# Editing an antibody against ribosome maturation factor RimM

Target, RimM from Bacteroidota: MRKEDCYQLGHISRLHGYKGEVVAFFDTDQPQNYYELESVFVDIRGELVPFFIEESATNSKGHFILRFEDVTPEEAERMIGYELYLPLTFLPALDGKKFYFHEVVGFTMIDAEVGEFGTCQEVMDSSAQPLFKVLDGDKEILIPAVDDFIDRIDRDKKKIHLNCPPGLIELYRSGE

Starting antibody Fv: VH: QITLKESGPTLVKPTQTLTLTCTVSGFSRSKSDVHWIRQPPGKALEWLGVIGDSGTSNYNAAFMSRLTITKDNSKNQVVLTMNNMDPVDTATYYCARSRDFHDYFDYWGQGTLVTVSS VL: DIQMTQSPSSLSASVGDRVTITCKASQDIDDFLAWYQQKPGKAPKLLIYDADVRFTGVPDRFSGSGYGTDFTFTISSLQPEDIATYFCQQQFSNPLTFGQGTKLEIK

Here is the predicted structure of the unmutated complex.
């Protein structure tokens, strides 16, 4: 498994108990997605190694406590500090106008007035607002990825329908 | 309903072996660990050790050389054996439950005072 | 081993008073801390776990707080039935260890 096909879930922070359990920090706003997690990749010296989760629990504060299959207490101790990864396909599907930035790369961008105007190359994470970076031949067109401009996202056909402000697309097409 | 009850002798002579039994009930719905904890008169609680559902045990290193905790699931019993008793081992002995993965004691036995005297 | 240092060792207060007991761990234990009440001749009773979560059936005058090494247990309005010894216990690693306790008396 390549790291570029995964997202970092978190890391193993310390030992727990006496049966080889570990406390894991999951860097997520949605911990409920992981209560029944059955396996995870562990970064061991740059290589993602799969580990099966025999059983897990959370404390009242959402700290995850994991017991891996076939991992002794001594092996668990050597895992402290290791980073945890999951495949990008594990991310819960989003619907409506919500999307992961990586999800929409390669989508066709369609404006209500202009029609099809390019392909999303990336979503730029700006401190003010995210931006669609749209490639139209050799031109780059930057569109704010804000709810007011997004009409709908067609995930099946890989299209984003927009209602851009008048003249915005033309601004970039004119070389400005 | 989860319950724990300690039973065994209340008086032991120095050098003798103490055997205490914790009879448990109501554990069938979740994995539970059973701990032995003692309290010398007027002093702090001391954790002795634990045994899990699978029979895996772990002991406080201070007592490890003379302490054994065993389990008989058919009788719902957890047994503490402590060798070479000394007057300083005089204490109330408790068994207590924690859920697997959680290291706080939500259920306790009533305790049994064991006196070690000449 | 993680040492739990509890203060004060004894405390006298009047009915209705706010009572505060502190517990310090010898190393960072996150929020893995429990508080117990023990009346003379009785087994301990769990009051608080995970530093600030009340166990089922525990009155809301009992509360806990803290993270890391410094923890506080509070009785907001002391009642006559609260005469007991109170102690903390770290839930972090074996051997599980307890504070020495605070003996609480009513004036």

The site spans strands and loops, including target residues 13–19 and 55–61, with E21, V23, H63, I65 and R67 alongside. Antibody residues carry VH or VL; unprefixed residues are the target's. Numbering runs sequentially along each chain. All structures and binding changes here are computed, not measured.

## VL D52W

VL D52, in CDR-L2, forms a salt bridge with K61. Does the antibody bind better with tryptophan here?

Prediction: No, worse. VL W52 rests against S60, but the bridge disappears, as do the bonds from VL D31 and VL D50 to K61. The added bulk probably cannot repay these polar losses.

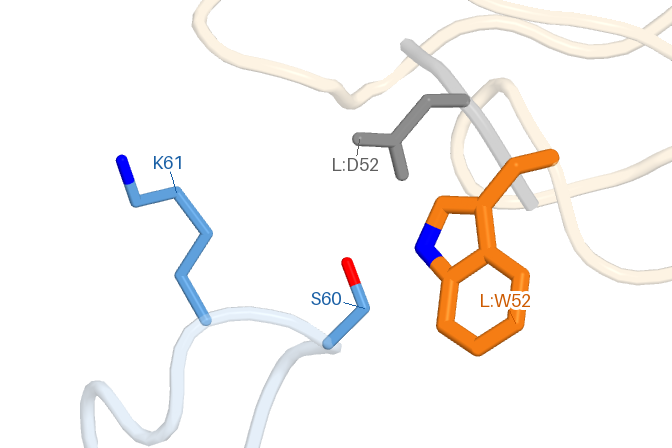
VL D52W beside S60 and K61, with the old side chain gray, the new one orange and target residues blue. In every panel, a dashed line is a polar contact in that particular model; the description keeps to bonds found in a majority of the models.

## VH F101Y, VL D31Y, VL F32E

VH F101, in CDR-H3, lies against E21, E55, S56, A57, I65 and R67 and has a backbone hydrogen bond to H16. In CDR-L1, VL D31 pairs with K61 and VL F32 touches R14. Should these edits be avoided?

Prediction: Yes, binding drops. VL Y31 hydrogen-bonds to N59 and H63, and VL E32 bridges to R14. However, VH Y101 loses S56 and R67, and salt bridges to K61 and R67 break, which may outweigh the gains.

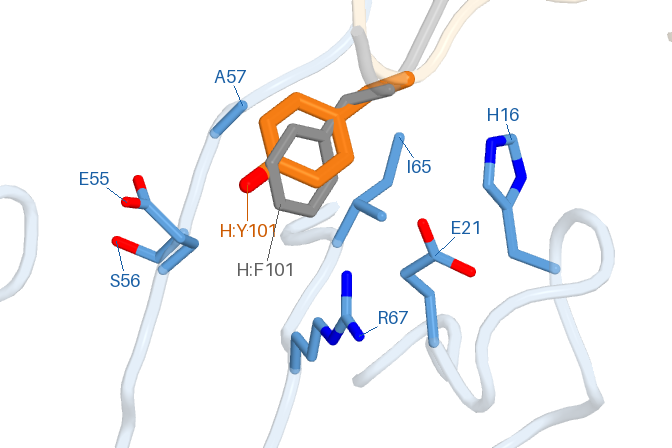
VH F101Y among H16, E21, E55, I65 and R67.

## VH V50M, VH F101L, VL Q91Y

VH V50, in CDR-H2, contacts Y18, VH F101 covers the patch around I65, and VL Q91, in CDR-L3, grazes H16. Is this mutant neutral for binding?

Prediction: No, it's highly detrimental. No reliable bound structure emerges, so contacts cannot explain the loss or single out an edit.

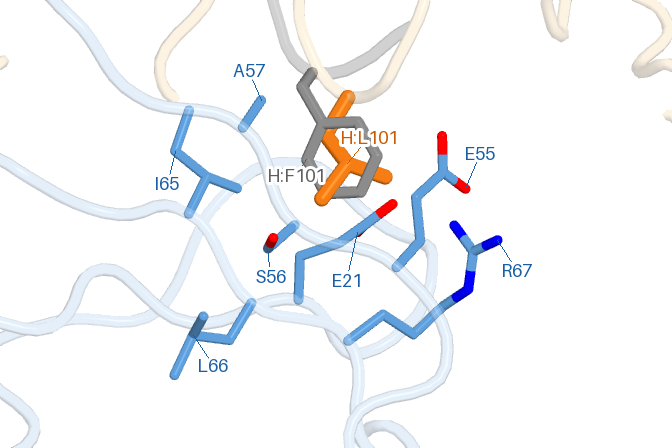
VH F101L near E21, E55, I65 and R67.

## VH V50Y, VH I51L, VH F101D, VL D31I

VH V50 contacts Y18, which neighboring VH I51 only brushes. VH F101 covers the I65 patch, and VL D31 pairs with K61. Does this mutant bind better?

Prediction: No, far worse. The antibody cannot be placed with confidence. Aspartate near E21 and E55 could be repelled, though any of the four edits may contribute.

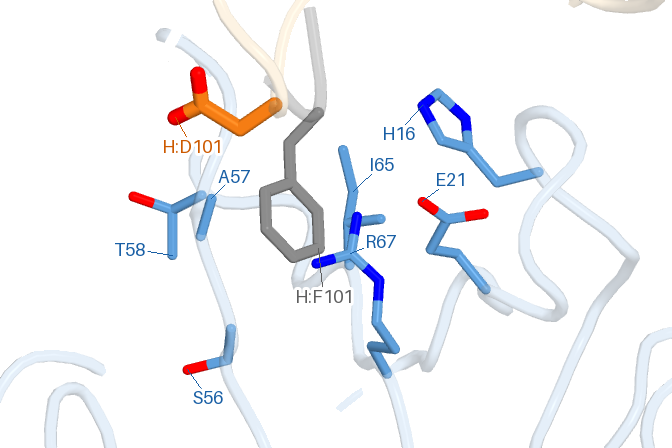
VH F101D, overlaid on the earlier design's pose, near H16, E21, I65 and R67.

## VH F101Y

This edit alone adds a hydroxyl to the ring lying against E21, E55, I65 and R67. Should it be avoided?

Prediction: Yes, binding drops sharply, leaving no dependable pose. The patch may accommodate the hydroxyl poorly. The same edit fares less badly alongside VL D31Y and VL F32E, so its cost appears to depend on context.

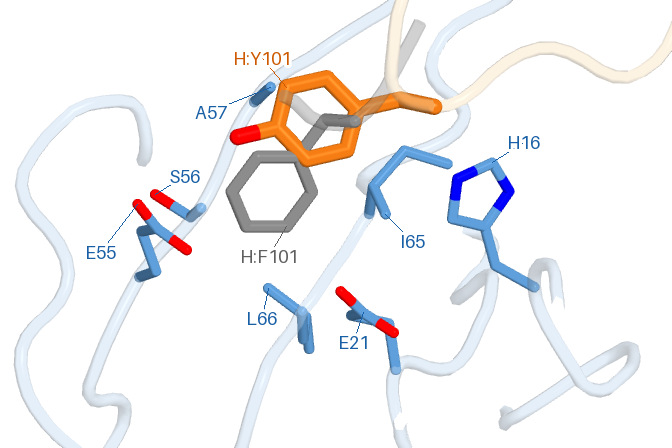
VH F101Y near H16, E21, E55 and I65.

## VH H102F

VH H102, in CDR-H3, only skims A57, T58 and N59. Is phenylalanine a neutral change?

Prediction: No, it's beneficial. VH F102 settles against T58 and N59. Closer packing by the nonpolar ring apparently outweighs the loss of polar links from VH D103 to H16 and from VL D31 and VL D50 to K61. This mutant replaces the start as the best design so far.

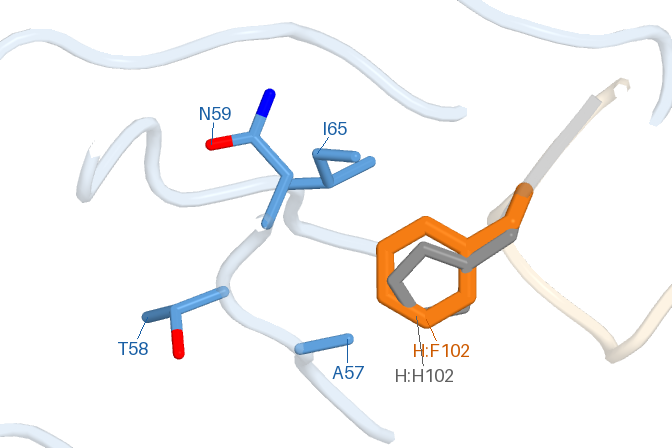
VH H102F beside A57, T58, N59 and I65.

## VH D33N, VH T56I, VH N58A, VH D103N

VH D33, in CDR-H1, forms a salt bridge with K19. VH T56 and VH N58, in CDR-H2, touch Y18, while VH D103, in CDR-H3, grazes H16 and G17. Do these edits improve binding?

Prediction: No, they weaken it. VH I56 and VH A58 still touch Y18, and two bonds to K61 return, but VH N33 offers K19 only a hydrogen bond. Losing that charge pair is one possible cause.

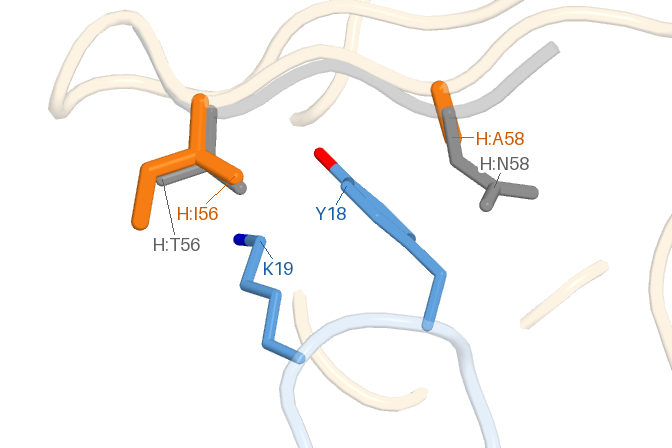
VH T56I and VH N58A beside Y18 and K19.

## VH K31A, VH V50W, VL F32L, VL Y49F

VH K31, in CDR-H1, pairs with E55, and VH V50 touches Y18. VL F32 now lies against R14, H16 and H63, while framework residue VL Y49 brushes S60. Should this combination be avoided?

Prediction: Yes, binding falls steeply. VH W50 meets K19 and VL F49 meets S60, but VH A31 and VL L32 make no lasting contact. The pose shifts and CDR-H2 loses several Y18 contacts, perhaps because tryptophan is too bulky there.

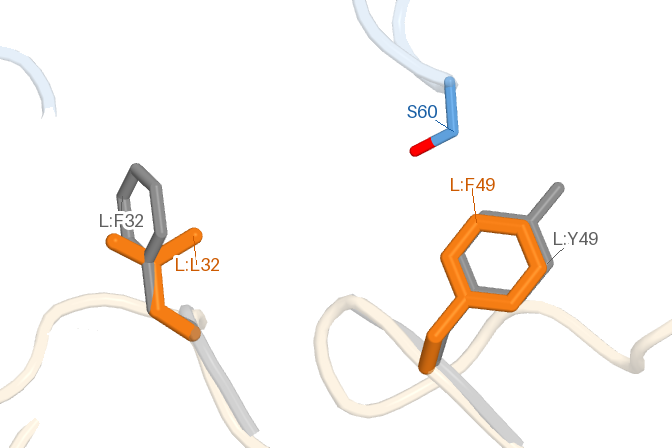
VL F32L and VL Y49F with S60, the old antibody overlaid on the new pose.

## VH I51L, VH G52S, VH T56A, VH S57G

All four positions lie in CDR-H2 near Y18. VH G52 makes a backbone hydrogen bond to it, VH T56 rests against it, and the others graze it. Is this mutant neutral?

Prediction: No, it's strongly detrimental. VH S52 touches Y18 without the hydrogen bond, while VH A56 and VH G57 disengage. VL D28 gains a bridge to R14, but VH K31 loses its bridge to E55. Removing one glycine and adding another may reshape the loop.

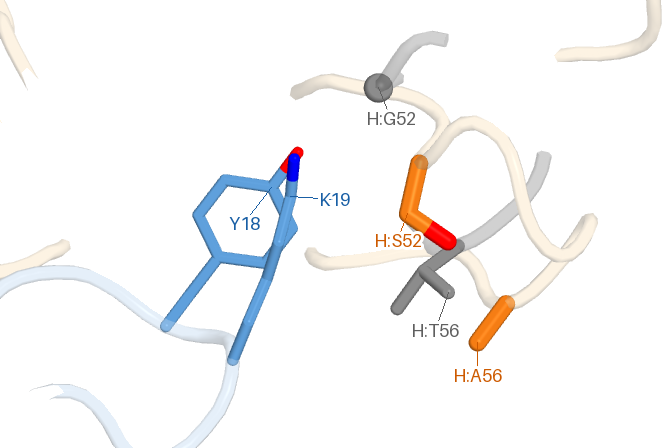
VH G52S and VH T56A beside Y18 and K19.

## VH S54D, VL D30I, VL F92L

VH S54, in CDR-H2, has no stable target contact. VL D30, in CDR-L1, forms a salt bridge with R14, which VL F92, in CDR-L3, also touches. Does the antibody bind better with these edits?

Prediction: Yes, better. VH D54 bridges to K19, taking over from VH D33 and VH D100. VL I30 contacts H63, and VL L92 keeps R14 while adding a backbone hydrogen bond to H16. Both charge placement and new packing may help. All three edits carry forward.

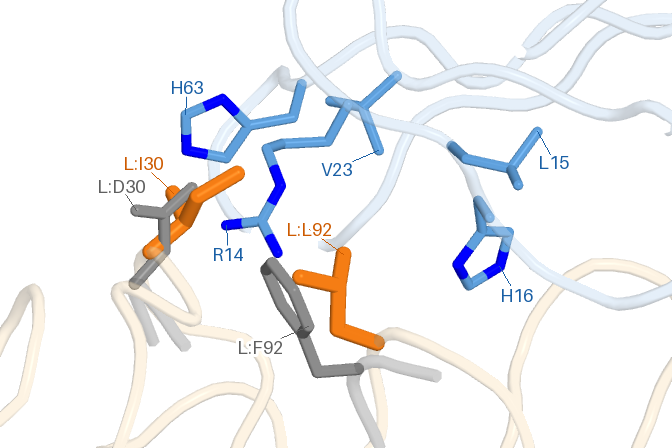
VL F92L and VL D30I near R14, H16, V23 and H63.

## VH T56I, VL D52S, VL S93L, VL L96F

VH T56 touches Y18 and K19, and VL D52 pairs with K61. In CDR-L3, VL S93 skims L15 and VL L96 has no persistent contact. Should these edits be avoided?

Prediction: No, they boost binding. VL L93 lies against L15 and H16, VL F96 covers G17, and VH D100 regains K19. VL S52 hydrogen-bonds to K61, while VH I56 only brushes Y18. The larger nonpolar side chains in CDR-L3 plausibly fill unused space, though no edit is isolated. All four join the best design so far.

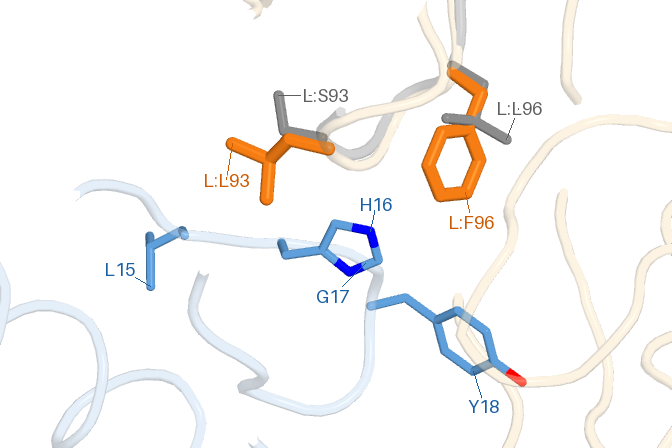
VL S93L and VL L96F along L15, H16, G17 and Y18.

## VH F101H, VL S52R, VL L92I

VH F101 still covers the I65 patch, VL S52 hydrogen-bonds to K61, and VL L92 now bonds backbone to backbone with G17. Is this combination neutral?

Prediction: No, it's detrimental. VH H101 hydrogen-bonds to E21 and E55 but gives up H16, S56, I65 and R67. VL R52 puts positive charge beside K61, while VL I92 keeps the G17 bond. Reduced packing and charge repulsion are both plausible causes.

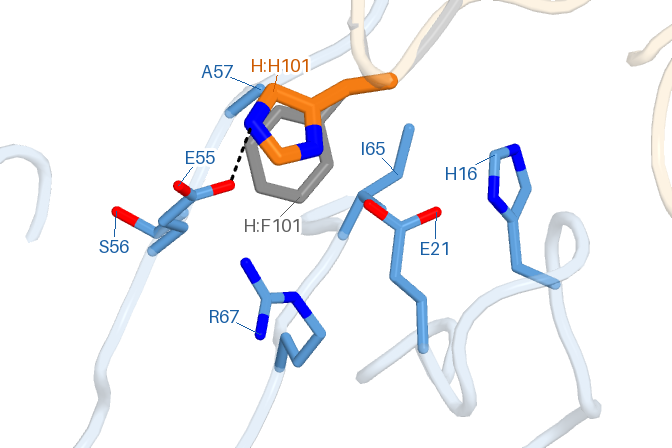
VH F101H among H16, E21, E55, I65 and R67.

## VH K31R, VH D33T, VL F96M

VH K31 pairs with E55 close to R67, VH D33 now touches and hydrogen-bonds to Y18, and VL F96 covers G17. Does this mutant bind better?

Prediction: No, worse. VH R31 reproduces the lysine's contacts, but VH T33 and VL M96 lose hold of the target, and VH D100 loses its K19 bridge. These losses likely outweigh new hydrogen bonds elsewhere to H16 and Y18.

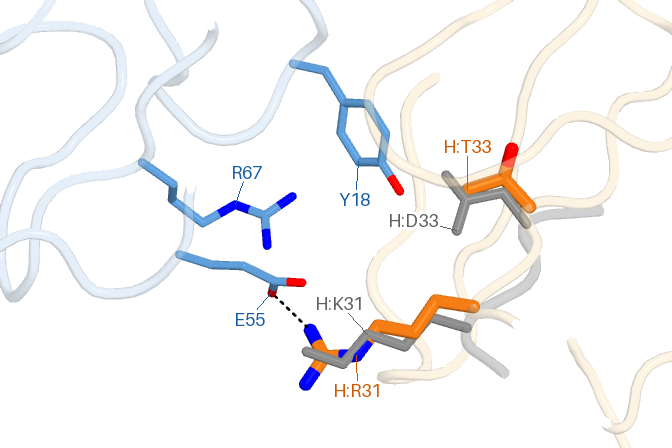
VH K31R and VH D33T with Y18, E55 and R67.

## VH I56T, VH F101M, VL V53A, VL N94P

VH I56 brushes Y18, and VH F101 covers the I65 patch. VL V53, in CDR-L2, grazes S60 and K61, while VL N94, in CDR-L3, touches Y18 and shares a backbone hydrogen bond with G17. Should these edits be avoided?

Prediction: Not necessarily; together they're about neutral. VH M101 covers the same patch plus L66, suggesting that flexible, nonpolar methionine can stand in for the ring. VH T56 regains Y18 and K19, perhaps offsetting the G17 bond lost by VL P94, which lacks a backbone NH. VL A53 stays peripheral. The edits are not kept.

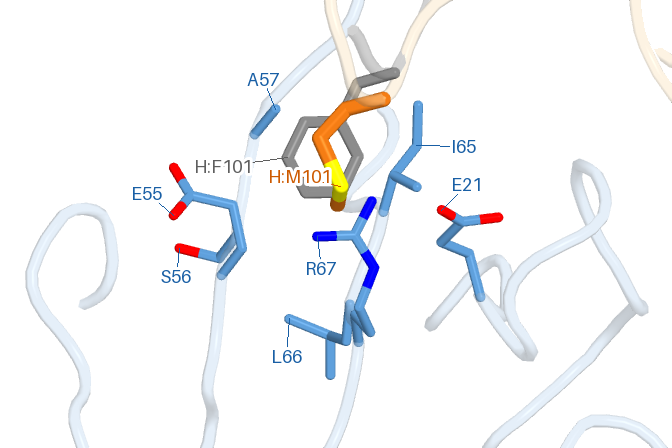
VH F101M near E21, E55, I65, L66 and R67.

## VH D100Y, VL D28M, VL F32L, VL D50E

VH D100, in CDR-H3, bridges to K19 and R67 despite nearby E21 and E55. In CDR-L1, VL D28 has a backbone hydrogen bond to R14, and VL F32 contacts H16, V23, N59, H63 and I65. VL D50, in CDR-L2, hydrogen-bonds to S60. Is this mutant neutral?

Prediction: No, it's severely detrimental. VH Y100 hydrogen-bonds to E21 and R67 but forfeits both salt bridges, and VL L32 scarcely reaches the target. These losses probably dominate, since VL M28 still touches R14 and VL E50 preserves the aspartate's contacts.

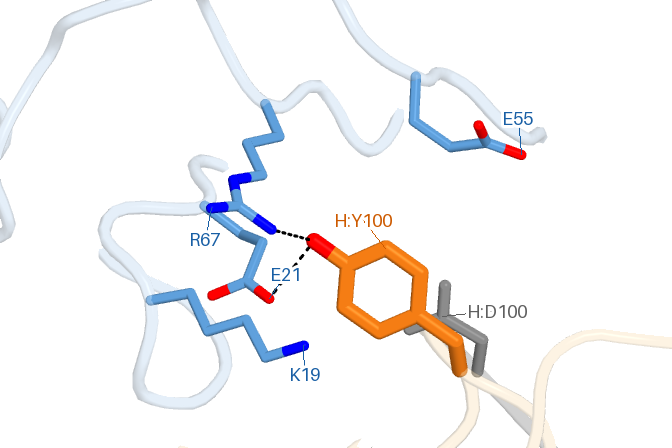
VH D100Y among K19, E21, E55 and R67.

## What RimM wants from a binder

The best design overall: VH: QITLKESGPTLVKPTQTLTLTCTVSGFSRSKSDVHWIRQPPGKALEWLGVIGDDGISNYNAAFMSRLTITKDNSKNQVVLTMNNMDPVDTATYYCARSRDFFDYFDYWGQGTLVTVSS VL: DIQMTQSPSSLSASVGDRVTITCKASQDIIDFLAWYQQKPGKAPKLLIYDASVRFTGVPDRFSGSGYGTDFTFTISSLQPEDIATYFCQQQLLNPFTFGQGTKLEIK

It carries VH S54D, VH T56I, VH H102F, VL D30I, VL D52S, VL F92L, VL S93L and VL L96F. It is predicted to bind far better than the start, with a confidently modelled interface.

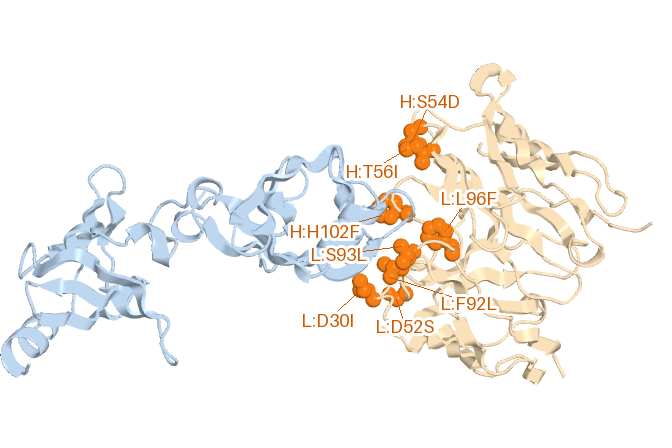
The final complex, with RimM pale blue, the antibody pale orange and side chains that differ from the start as orange spheres.

The predictions favor nonpolar packing: VH F101 over the I65 patch, VH F102 against A57–N59, VL I30 and VL F32 around V23 and H63, and VL L93 and VL F96 along L15–G17. Among the gains, only VH H102F is isolated. Methionine appears tolerable at VH 101, at least alongside other edits.

Around this packing, they favor matched polar partners: acidic VH D54 and VH D100 for K19, VH D100 also for R67, basic VH K31 for E55, and hydrogen bonds from VL D50 and VL S52 to S60 and K61. Y18 is held by VH D33, VH V50 and VH N58.

They disfavor tyrosine at VH 101 and tryptophan at VL 52. Less certainly, because the evidence comes from combined edits, they also disfavor leucine, aspartate or histidine at VH 101, arginine at VL 52, larger residues at VH 50, and replacing VH D33, VH G52, VH D100 or VL F32.